The starting design is a helical minibinder of 92 residues: MSAEEAYEELREEIYKEAKGDDLMRAKRLLNAIMVLIKAVKRKKLRGPESIPEVFEDRYDTALREMERAELSDELYDRAKKLLEMLAEEFGR

It sits against a dehydrogenase from Gammaproteobacteria, possibly a single domain of it: MNDSQYARHCQEQLAEFSTSMTKRLEHLPEGDSLRELAGRFTTLGKDDSDLYADGPNLVSRLFTTYPDFAPTFPRDLLWFLGGECLHYMPDDEIAAYQKLDDMRYEAAERGETLNLRDARASLLKLQ

A model of the two together, with the target as the first chain:
């Protein structure tokens, strides 16, 4: 998986999360703050500049206001969004993601693509 | 200016300037910098229990990501100054 494929993978995870969140909350009244937040996540997936600028703050709002959503939020997205999202990641998880980033860069330098699933399984197994 | 304020200004300028693969390289740098910011904040809260060898490894990672990011000269200098500020704050 190269950088473009990795970015697409993370954007797909965001779309899946926002769709699931919206469906789980469709029973709430219009104007509900949690339904509004789900709409904000859906909008983030459509504009890369908003994703990186606003994404970390939006995740922080979700986790502080509605902490039951934290276990369901994709771990790859926390690292991909960065910023304040890193507050929700333990040190060994951060080290694993930094190594995955390094392995992806080095594979690209060799003209190769990293198998992200195999690399992640290997690093997490060692941890 | 605090390290956190310098980080946010650098992040905003990078997102204006970088596209495609340049953006992905710069994001690795921004994450490496945030990891250092977390380490400095943790030291301030916990004091001398911080592990200097872990910080040094993460600092070396940030230096490597800064070279990989291929930033403009201006943004490179700002990133370098921010890393130097974080190392100084951790050493206090």
């Amino acid at each position: 998986m190269n950088d473009s494929q990795y970015a697409r993978h993370c954007q797909e995870q965001l779309a899946e999360f926002s769709t699931s969140m919206t469906k789980r909350l469709e029973h709430l009244p219009e104007g509900d703050s949690l339904r509004e937040l789900a709409g904000r996540f859906t909008t983030l997936g459509k504009d890369d500049s908003d994703l990186y600028a606003d994404g970390p703050n939006l995740v922080s709002r979700l986790f502080t206001t509605y902490p039951d959503f934290a276990p369901t939020f994709p771990r790859d997205l926390l690292w991909f969004l960065g910023g304040e999202c890193l507050h929700y990641m333990p040190d060994d998880e951060i080290a694993a993601y930094q190594k995955l980033d390094d392995m992806r860069y080095e594979a690209a330098e060799r003209g190769e693509t990293l198998n992200l699933r195999d690399a992640r399984a290997s690093l997490l197994k060692l941890q | 200016m605090s390290a956190e304020e310098a980080y946010e200004e650098l992040r905003e300028e990078i997102y204006k300037e970088a596209k495609g693969d340049d953006l992905m390289r710069a994001k690795r740098l921004l994450n490496a910098i945030m990891v250092l910011i977390k380490a400095v904040k943790r030291k301030k809260l916990r004091g001398p229990e911080s592990i200097p060898e872990v910080f040094e490894d993460r600092y070396d990672t940030a230096l490597r990501e800064m070279e990989r990011a291929e930033l403009s000269d201006e943004l490179y200098d700002r990133a370098k100054k921010l890393l130097e500020m974080l190392a100084e704050e951790f050493g206090r």

All structures and binding changes here are computed predictions, not experimental observations.

Binder helix 2 supplies most of the interface. Its L23, M24 and K27 cover the region around target Y52 and F80, N31 hydrogen-bonds to the backbone of target W79, and M34, V35 and K38 lie around target L86 and I94. Binder R28, R42, R58 and R68 form salt bridges with the target's acidic residues. This design is the first baseline, and all mutations are in the binder.

With R28E, A32E, R58E and R68N, predicted affinity decreases sharply. The variant cannot be placed reliably. The three arginines had paired with target D3, D91, D102 and E106, so the added negative charge probably turns attraction into repulsion.

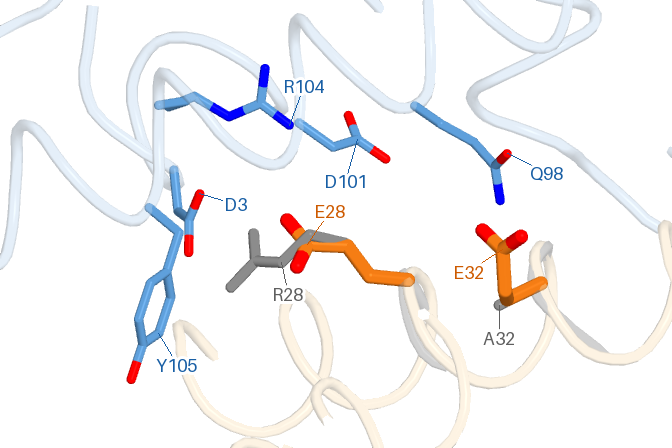
R28E and A32E are overlaid on the earlier pose near target D3, Q98 and D101, with old side chains gray, new ones orange and target residues blue. In every panel, a dashed line is a polar contact in that particular model; the text counts only contacts that most of the models share.

Y15A, L23R, M24V and K27Q are predicted to boost binding, and become part of the baseline. A15 gives up contact with target Y52, while R23 and Q27 keep it. The hydrogen bond from position 27 moves from the backbone of target F80 to that of L81, and V24 retains only target D3. No single mutation can be credited.

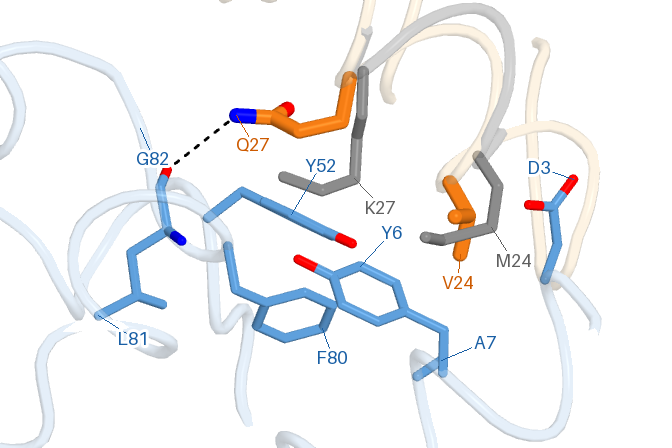
K27Q and M24V are shown with target D3, Y52, F80 and L81.

The variant with V24Q, K38M, R58W and R68E is expected to be a weaker binder. Q24 gains a hydrogen bond to target Y52, but M38 exchanges target I94 for H87, and E68 loses the salt bridge to target D102. That charge reversal is a plausible cost.

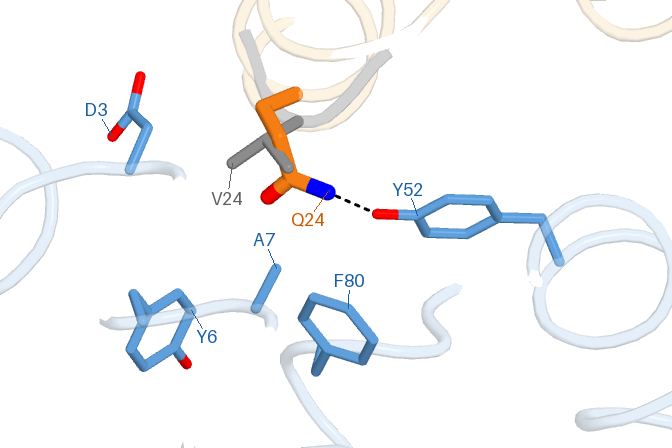
V24Q is shown near target A7 and Y52.

Predicted affinity decreases with Q27L, R58I and R68L. L27 rests against target Y52 and F80, but its side chain cannot hydrogen-bond to target L81. Likewise, L68 keeps target Y105 but loses D102. Nonpolar contact seems not to replace these polar links.

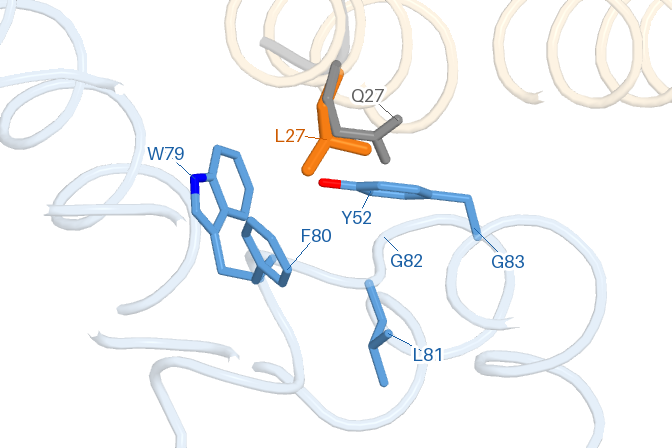
Q27L appears beside target Y52, F80 and L81.

V24F, R42M and G47P leave predicted affinity about the same and are not kept. F24 reaches target Y6, A7 and F80, while P47 lies off the interface. M42 loses the salt bridge to target D91, but binder K38 picks one up, perhaps compensating.

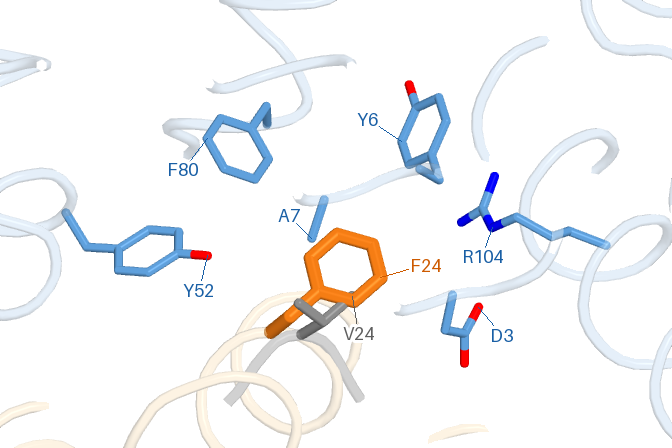
V24F is drawn among target D3, Y6, A7 and F80.

R25L, Q27E, M34T and R68E are predicted to diminish binding greatly. No dependable pose emerges. Removing two arginines and adding two glutamates probably suits this acidic surface poorly, and threonine may be too short to reach target G83 and L86 as M34 does.

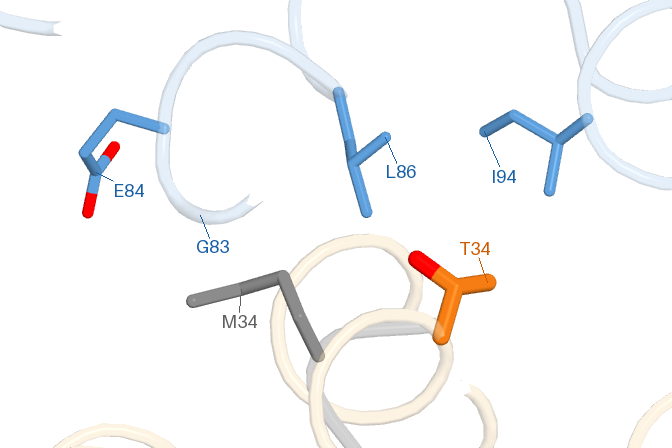
M34T is shown with target G83 and L86.

With A18L, R23V, V24F and V35T, expected binding hardly changes, so the baseline stands. L18 makes no lasting contact, V23 still meets target Y52, and T35, shaped much like valine, keeps target W79 and I94. F24 again touches more of the target without a net gain for the variant.

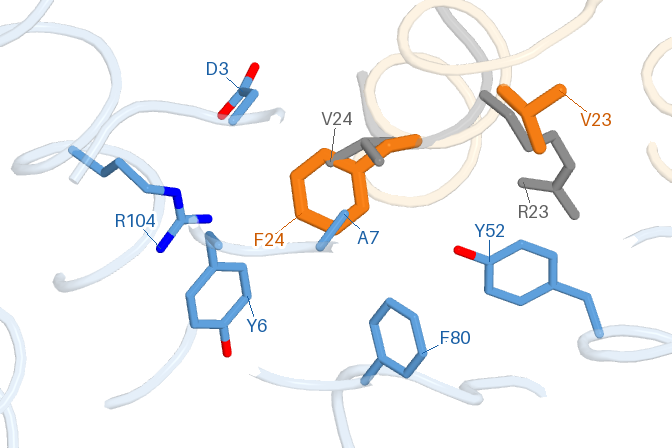
V24F and R23V appear near target Y6, A7, Y52 and F80.

R11L, R23M, M34Q and R68V give what is expected to be a weaker binder. L11 and M23 both touch target Y52, but Q34 loses target L86, V68 loses the bridge to target D102, and binder V35 leaves target W79 and I94. These losses seem to outweigh the gains.

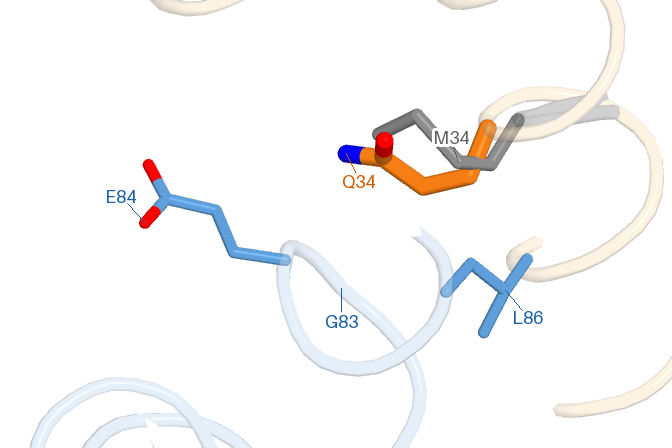
M34Q is drawn beside target G83, E84 and L86.

Predicted affinity decreases steeply with R25Y, Q27I, N31L and K38Y. The pose becomes uncertain, so only the old contacts offer clues. The amides of Q27 and N31 bond to the target backbone at L81 and W79, which neither an isoleucine nor a leucine side chain can do.

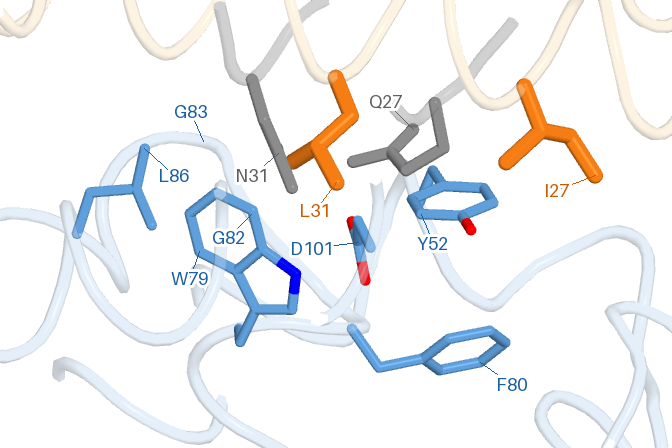
N31L and Q27I are shown with target Y52, W79, F80 and L86.

With R28P, T61S and D73P, predicted affinity increases, and this variant becomes the baseline. P28 stays against target D101, giving up both a salt bridge to target D3 and a close approach to the positive target R104. Binder V24 now settles against target Y6, A7 and F80. S61 only grazes target Q98, and P73 has no stable partner. Less repulsion and a better seat for V24 may explain the gain, though no mutation is tested alone.

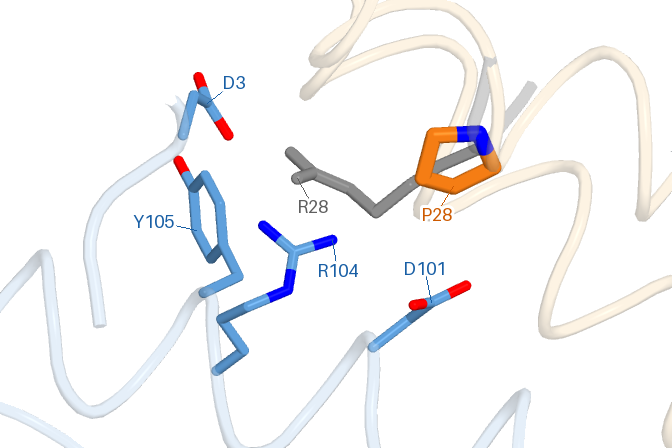
R28P is drawn with target D3, D101 and R104.

M34Y, R58K and E65M are predicted to diminish binding. Y34 keeps target G83 and L86, and M65 replaces a repulsive charge near target D101 and D102 with packing. However, K58 turns to target Q98, leaving D91 and I94, and binder V35 also loses target I94. These losses may exceed the benefit of relieving repulsion.

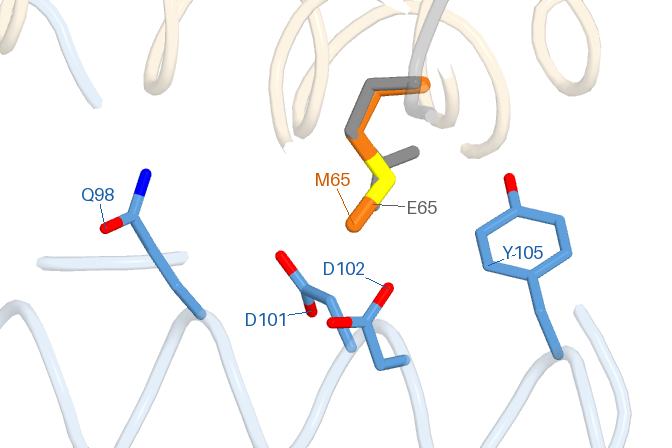
E65M appears near target D101, D102 and Y105.

The variant carrying M34Q, I51V and R68E is expected to be a much weaker binder. Q34 adds a hydrogen bond to the backbone of target G83, and V51 makes no steady contact. E68 loses the bridge to target D102, while binder K38 replaces R58 as a partner of target D91. The charge reversal is again a likely contributor.

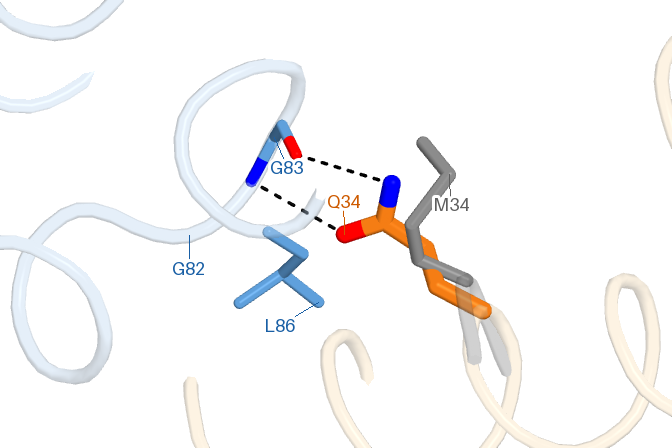
M34Q is shown beside target G82, G83 and L86.

Q27H, P28N, R42K and R64Y bring a large decrease in predicted affinity. H27 still bonds to the target backbone, and K42 still pairs with target D91. But Y64 loses a salt bridge to target D102, and binder V24 withdraws from target Y6, A7 and F80, possibly because P28 is gone.

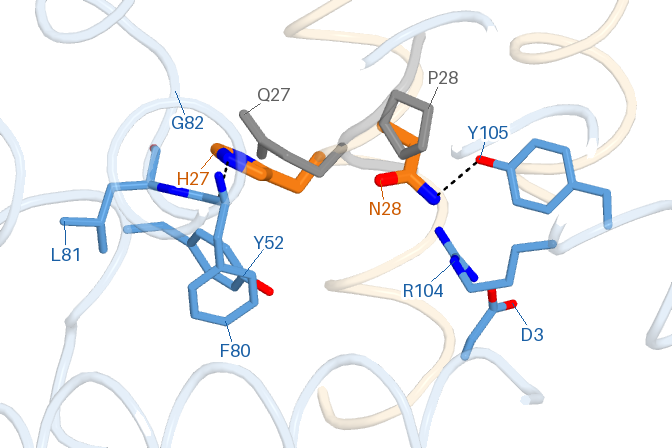
Q27H and P28N are drawn with target Y52, F80, L81 and Y105.

Y7F, Q27T and R68L are predicted to diminish binding severely. The binder shifts on the target. Although F7 meets target G83, the shorter T27 loses the bond to target L81, and L68 leaves target D102 and Y105. Losing two separate anchors may account for the movement.

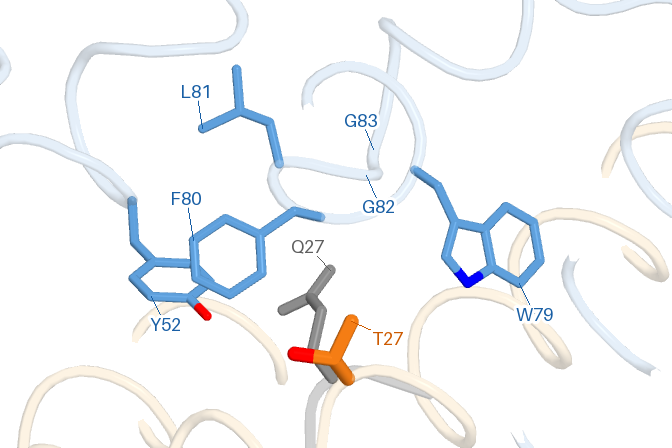
Q27T appears among target Y52, W79, F80 and L81.

With R23M, Q27A, V35I and R68N, a far weaker binder is expected. M23 adds target F80, and I35 adds target W79 and Q98. Yet A27 cannot bond to target L81, and the bridges from binder positions 58 and 68 to target D91 and D102 disappear. Extra packing apparently fails to compensate.

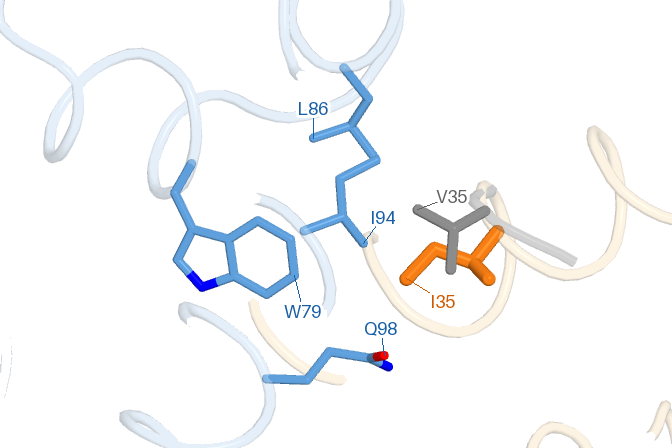
V35I is shown with target W79, I94 and Q98.

For R23M, Q27K and N31T, predicted affinity decreases greatly. M23 keeps target Y52, K27 returns its hydrogen bond to the backbone of target F80, and T31 keeps its packing but loses the bond to target W79. Binder V24 also loses target Y6 and F80. Since R68 is unchanged, the two amides may matter in their own right.

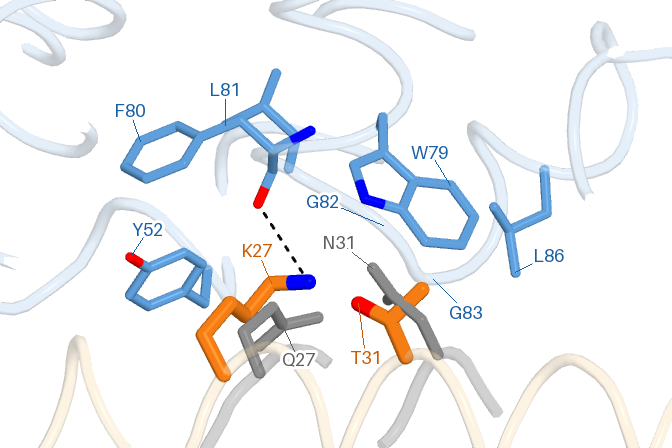
Q27K and N31T are drawn near target Y52, W79, F80 and L81.

The best design carries Y15A, L23R, M24V, K27Q, R28P, T61S and D73P, and is predicted to bind far more strongly than the start, with a confidently modelled interface: MSAEEAYEELREEIAKEAKGDDRVRAQPLLNAIMVLIKAVKRKKLRGPESIPEVFEDRYDSALREMERAELSPELYDRAKKLLEMLAEEFGR

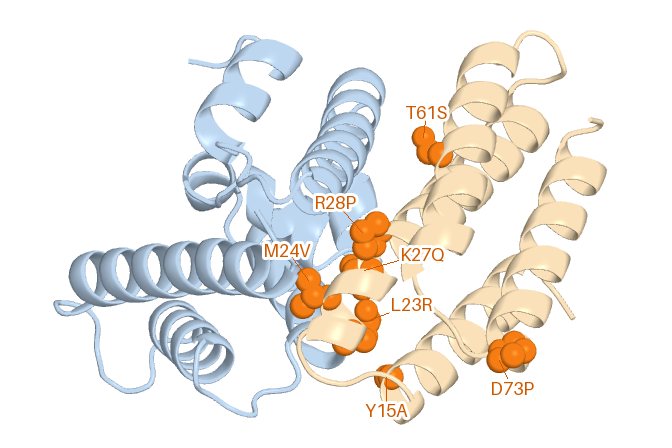
The final complex shows the target in pale blue, the binder in pale orange and the side chains that differ from the start as orange spheres.

Against this target, the predictions favor a helix with two amides, Q27 and N31, hydrogen-bonding to the target backbone at L81 and W79. Around them, they favor modest nonpolar side chains: V24 against target Y6, A7 and F80, P28 against target D101, M34 against target G83 and L86, and V35 against target I94. Binder R42 and R58 pair with target D91, and binder R64 and R68 with target D102. Binder positions 23, 24, 35 and 42 appear to tolerate some change.

The predictions disfavor adding negative charge opposite the target's acidic surface, or trading the amide hydrogen bonds for hydrophobic bulk. Every variant that replaces Q27, N31, M34 or R68 is predicted to bind more weakly, though always alongside other mutations, so these are the first residues to preserve.